The target was a NIPSNAP domain-containing protein from Pseudomonadota.

Target sequence: MAFFEIRQYRIRPGKMDAWLELMHSEIIPFQVTHGLVLCGSYQGEEDDSVYFWIRRFEDDAQCKKFYKDVYESDKWVNDLAPRVGEVMDRDGMVVHRVKATAMSPLQ

Starting nanobody sequence: EVQLVESGGGLVQPGRSLTLSCAASGFTVDDSYMGWYRQAPGKQRELVAAIKDEEIKYADSVKGRFTISRDNAKNSIYLQMNSLRPEDTALYYCAAFPIGSDGSDYWGQGTQVTVSS

All structures and binding effects described here were computed, and none was measured.

## Design 1: Y33D

Y33D, placed in CDR1 of the starting nanobody, seemed highly unfavorable to predicted binding. In the parent, meaning the best design so far, Y33 lay against target E72 and V77. The variant could not be placed reliably, but aspartate probably gave up nonpolar contact with V77 while bringing a like charge near E72.

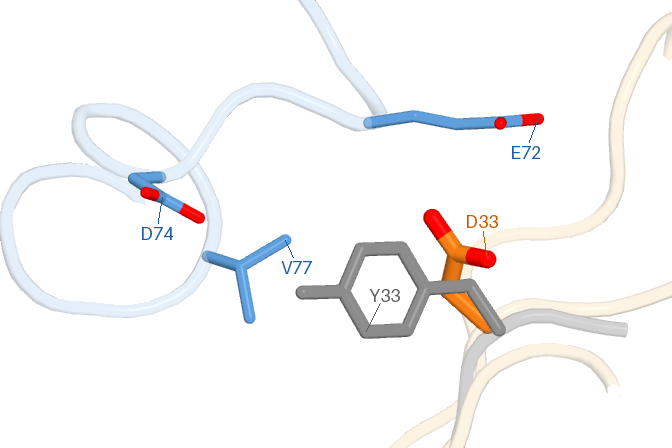
Y33D overlaid on the parent's pose, with the old side chain gray, the new one orange and target E72, D74 and V77 blue. The close-ups each come from a single predicted structure, whose polar contacts are dashed; the text counts only contacts that most of the models share.

## Design 2: Y33T, F97V, D105K

Against the target, the Y33T, F97V, D105K form was predicted to perform far worse than the parent, and its pose was uncertain. In the parent's CDR3, F97 had contacted target W76, V77 and A81, while D105 hydrogen-bonded to W76 and formed a salt bridge with R90. Losing both aromatic rings or setting lysine beside arginine could each have hurt.

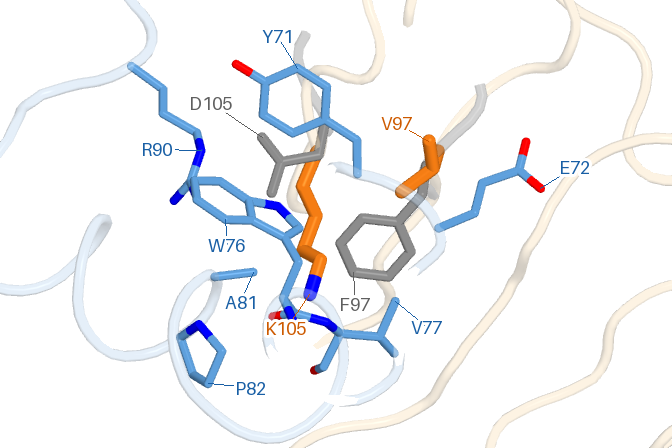
F97V and D105K on the parent's pose, with target W76, V77, A81 and R90.

## Design 3: F97L

When F97L was introduced alone, the computed verdict for binding was impairment. No dependable pose emerged. In this parent, leucine may have covered target W76, V77 and A81 less fully than the phenyl ring had.

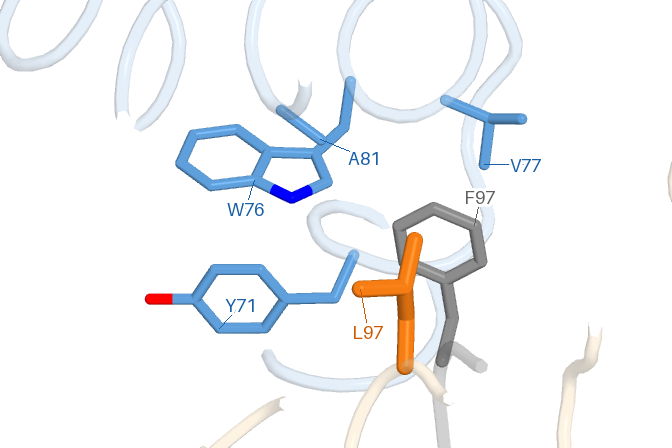
F97L beside target Y71, W76, V77 and A81.

## Design 4: K57T, S101M, D105Q

Given K57T, S101M and D105Q, the binder was expected to bind far worse. The parent had salt bridges from K57 in CDR2 to target D74 and from D105 to target R90, plus a backbone hydrogen bond between S101 and target Y67. Neutral replacements could not preserve those charge pairs, a plausible cost, although the variant's position was unresolved.

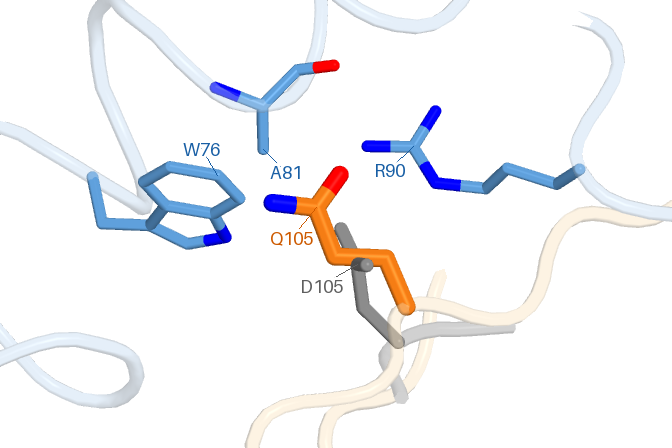
D105Q on the parent's pose, near target W76, A81 and R90.

## Design 5: S104A

The modelled interaction of the S104A variant lost much strength against the parent. S104 in CDR3 had only grazed target M93, and the variant had no reliable pose, so the contacts did not explain the loss.

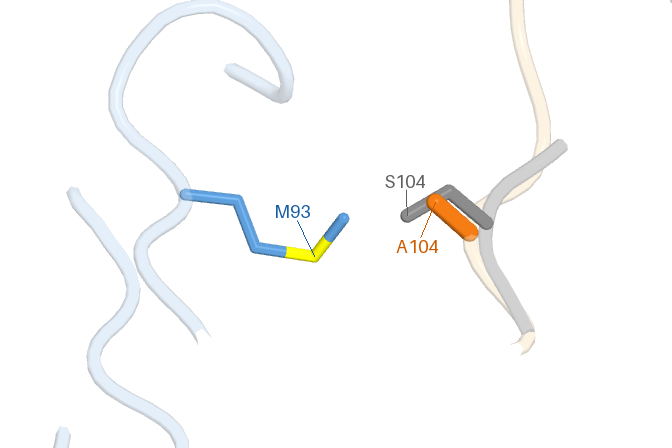
S104A near target M93.

## Design 6: K57R, S101D, S104G

With K57R, S101D and S104G, the binder was predicted to bind less avidly. Arginine retained the positive charge that had paired with target D74, whereas the CDR3 substitutions added an acid near target Y67 and removed a side chain near M93. The pose was uncertain, and the effects could not be separated.

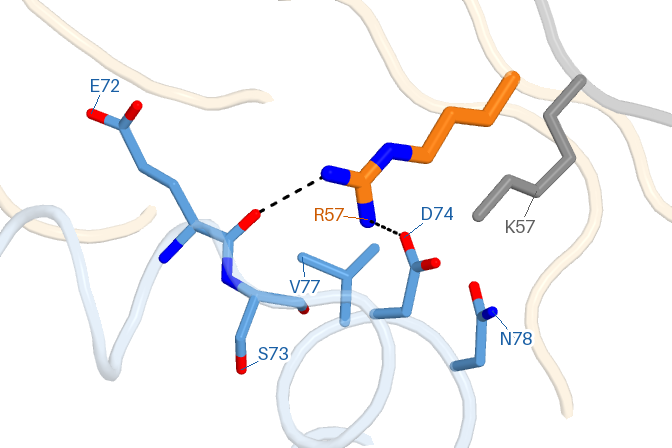
K57R with target E72, D74, V77 and N78.

## Design 7: F97V, G103E, S104T

F97V, G103E and S104T, placed together in the parent, appeared very unfavorable to computed binding. Valine shortened the side chain that had met target W76, V77 and A81. G103 had just brushed target Y67 and Y71, and S104 target M93, so larger residues there might have distorted the loop, though no trustworthy pose was available to show it.

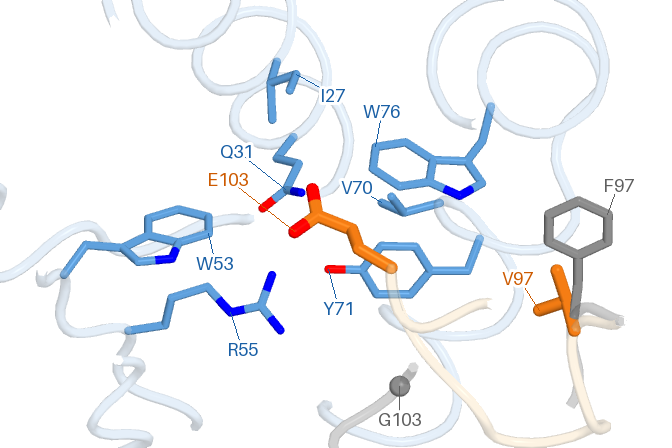
G103E and F97V on the parent's pose, with target residues including R55, V70, Y71 and W76.

## Design 8: G103V

The G103V form performed far worse than the parent in the predictions and found no convincing placement. Since glycine had made only light contact with target Y67 and Y71, its value probably lay in its small size or in backbone angles that other residues adopt poorly.

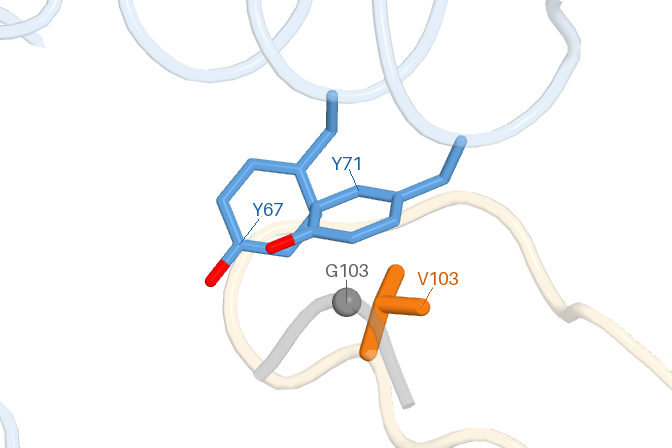
G103V beside target Y67 and Y71.

## Design 9: I99H, S101L, G103L

Once I99H, S101L and G103L were introduced, the predicted verdict was severe impairment. Binder I99 had made no lasting target contact, and S101 had met target Y67 through a backbone hydrogen bond. The new contacts were unresolved. The result fitted a need for glycine at 103 without isolating it.

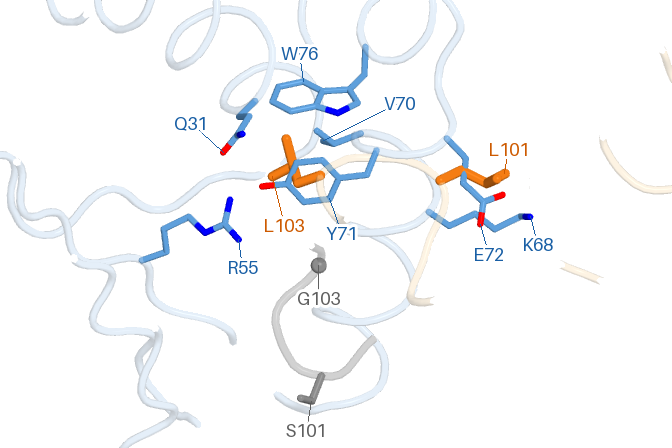
G103L and S101L on the parent's pose, with target residues including K68, Y71, E72 and W76.

## Design 10: D105G

Given D105G, the binder was expected to bind about as well as before, and the substitution was not kept. The hydrogen bond to target W76 and salt bridge to R90 gave way to a backbone hydrogen bond with R90. The pose shifted: binder F97 lost target W76, while binder D102 gained a salt bridge with target R7 and packing against R7 and Y67. These gains may have offset the losses.

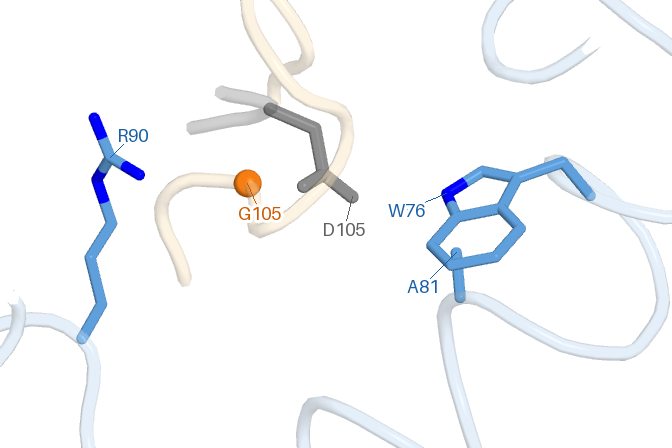
D105G near target W76, A81 and R90.

## Design 11: Y33L

The predicted interaction of the Y33L variant gained greatly in strength, and this design became the parent. Leucine contacted target E72 and V77, just as tyrosine had. Elsewhere, binder Y37 lost its packing against target V77, and D105 its hydrogen bond to target W76. The contacts therefore did not explain the gain, although a compact aliphatic side chain may have fitted V77 and the carbon stem of E72 better than a broad ring.

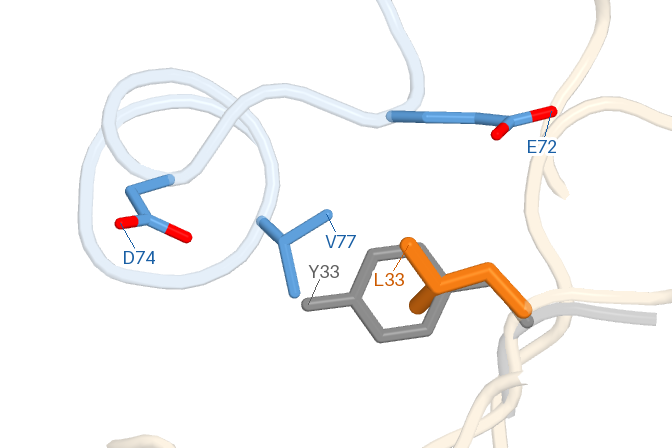
Y33L beside target E72, D74 and V77.

## Design 12: F97L, I99T, G100S

With F97L, I99T and G100S, the binder was predicted to bind more avidly, and all three joined L33 in the new parent. Where G100 had made no lasting contact, S100 rested against target C63, K64 and Y67. T99 grazed Y67, and L97 kept only V77 of the ring's former partners. Binder P98 also gained packing against target Y67 while losing E72, and G103 gained a backbone hydrogen bond to target R7.

CDR3 thus seemed to engage more of the helical surface around target Y67. F97L alone had been unfavorable in the earlier parent, so its presence here did not show that it helped.

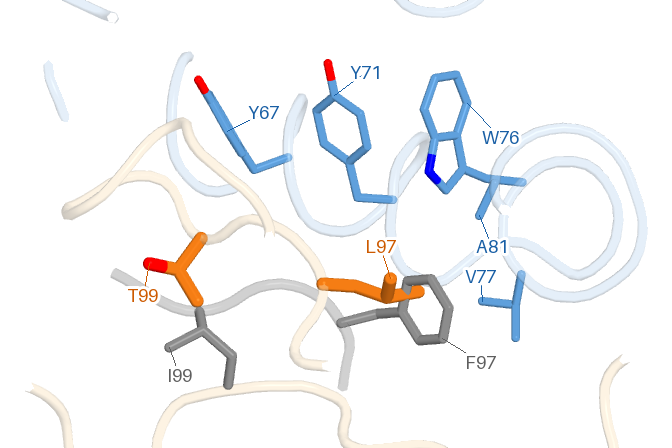
F97L and I99T with target Y67, Y71, W76, V77 and A81.

## Design 13: L97W, P98L, G103M

L97W, P98L and G103M, placed in the new parent, seemed strongly unfavorable to modelled binding. W97 reached target Y71, W76 and V77 and hydrogen-bonded to the Y71 backbone. However, L98 only skimmed Y67, where proline had packed against Y67 and Y71, and M103 traded the bond to target R7 for contact with M93. The pose shifted, and binder S100 lost target C63 and K64. Any benefit from tryptophan was apparently outweighed.

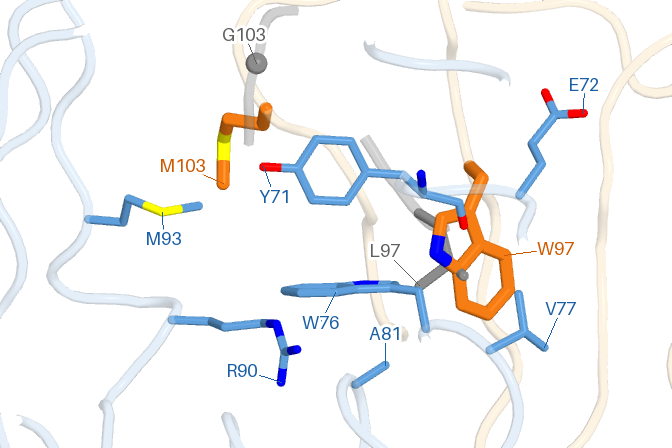
L97W and G103M with target residues including Y71, W76, V77 and M93.

## Design 14: L33Y

Against the target, the L33Y form was computed to perform far worse than the parent. Both residues touched target E72 and V77, so the contacts again offered no explanation. The reversal did show that the preference for leucine persisted with the altered CDR3.

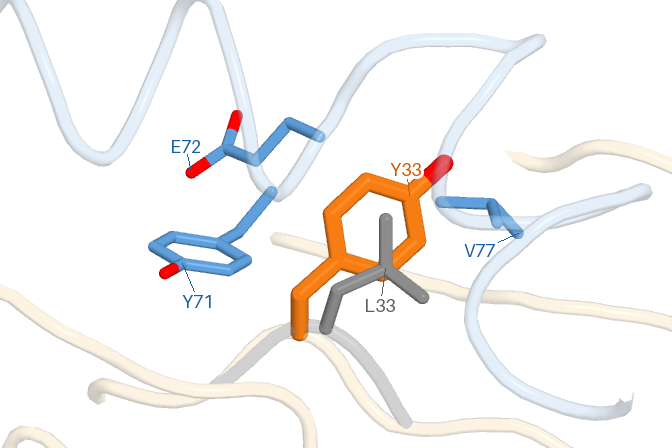
L33Y beside target Y71, E72 and V77.

## Design 15: L33I, P98A, S101P

When L33I, P98A and S101P were introduced, the verdict was a large impairment of predicted binding. I33 retained target E72 and V77, A98 kept Y71 but lost Y67, and position 101 still made no lasting contact. Binder S100 lost target C63 and K64, despite gains elsewhere such as binder R45 with target E86. Proline restricts the backbone, so moving it may have reshaped CDR3, though isoleucine could also have contributed.

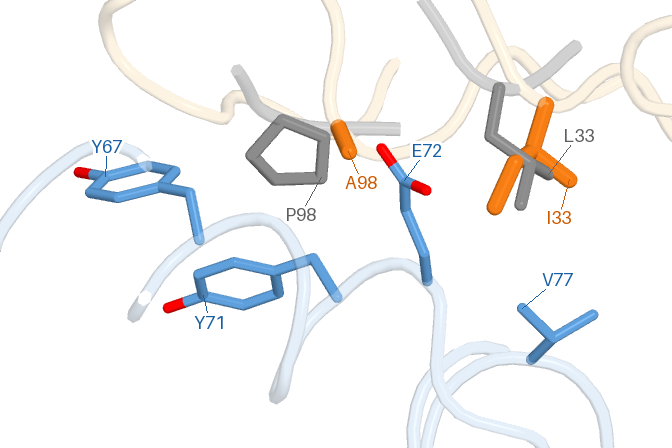
L33I and P98A with target Y67, Y71, E72 and V77.

## Design 16: S100G

Given S100G, the binder was expected to bind far worse. Serine's packing against target C63, K64 and Y67 dwindled to glancing contact. This reversal isolated S100 as an important part of the parent, perhaps because serine both filled a small space and made the loop less flexible.

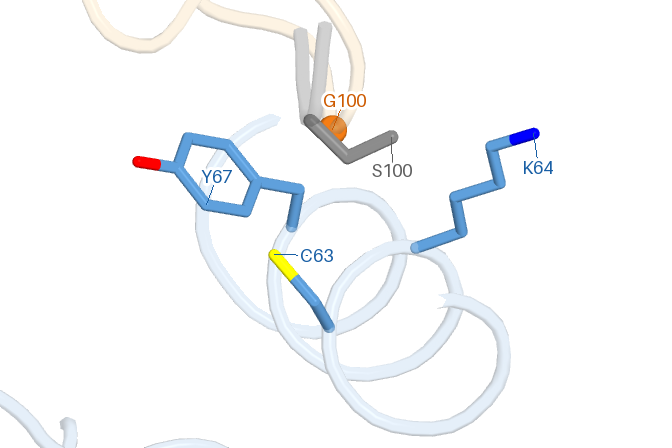
S100G beside target C63, K64 and Y67.

## Design 17: I56T, T99L, S100N

The computed interaction of the I56T, T99L, S100N variant lost a great deal of strength. Position 56 in CDR2 had no persistent target contact before or after. L99 lost threonine's light touch on target Y67, N100 kept none of serine's packing, and binder L33 and L97 both lost target V77. Asparagine may have been too large for the site, but it was not tested alone.

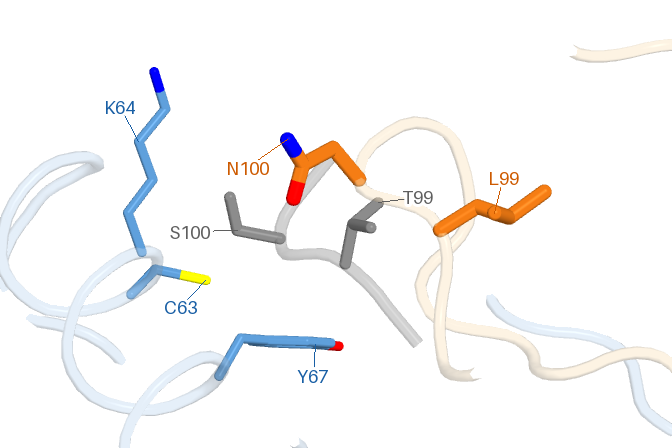
S100N and T99L with target C63, K64 and Y67.

## Design 18: P98E

With P98E, the binder was predicted to bind much less avidly, and it could not be positioned with confidence. Proline had lain against target Y67 and Y71. A flexible, charged glutamate probably suited that aromatic surface poorly and removed a restraint on the loop.

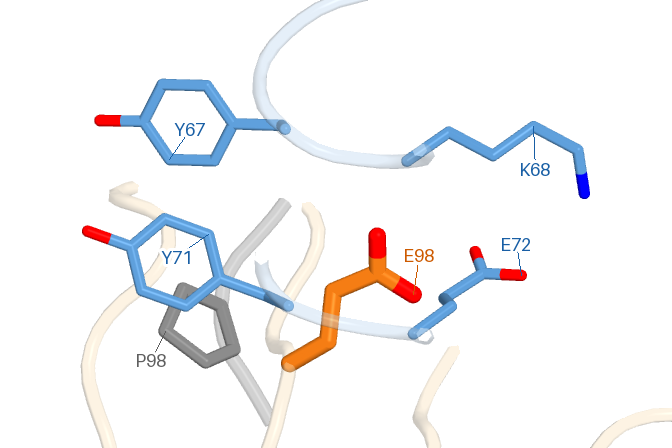
P98E near target Y67, K68, Y71 and E72.

## The final design and the target's preferences

The best design overall was design 12, which carried Y33L, F97L, I99T and G100S. It had a confidently modelled interface and was predicted to bind far better than the starting nanobody.

Final sequence: EVQLVESGGGLVQPGRSLTLSCAASGFTVDDSLMGWYRQAPGKQRELVAAIKDEEIKYADSVKGRFTISRDNAKNSIYLQMNSLRPEDTALYYCAALPTSSDGSDYWGQGTQVTVSS

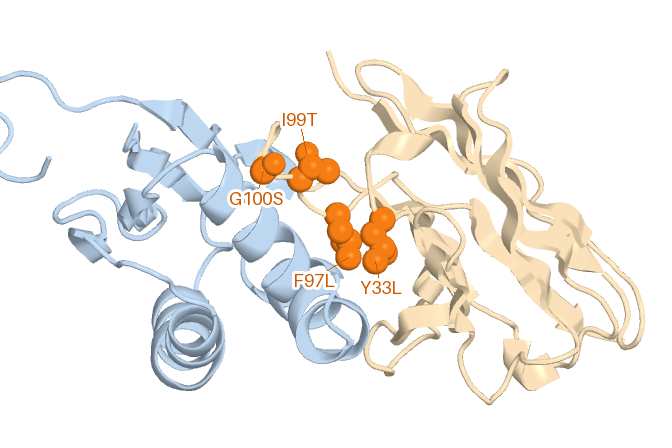
The final complex, with the target pale blue, the binder pale orange and side chains that differ from the start as orange spheres.

The predictions favored a binder that covered the target's helical surface with closely fitting side chains. The clearest preferences were leucine at 33 against target E72 and V77, proline at 98 against Y67 and Y71, and serine at 100 against C63, K64 and Y67. They also favored keeping G103, whose backbone bonded to target R7, and S104, whose role remained unexplained. Position 97 supplied hydrophobic contact with target V77, but neither L97 nor T99 was shown to help by itself.

Around these positions, binder framework residues Y37, R45, L47 and W107, which were never varied, covered target V77, N78, A81, P82 and R90. Binder K57 and D105 paired with target D74 and R90, although glycine could replace D105 at little predicted cost in the starting design.

The predictions disfavored aspartate or a return to tyrosine at 33, glutamate at 98, glycine at 100 and alanine at 104. Every design that added a side chain at 103 also fared far worse.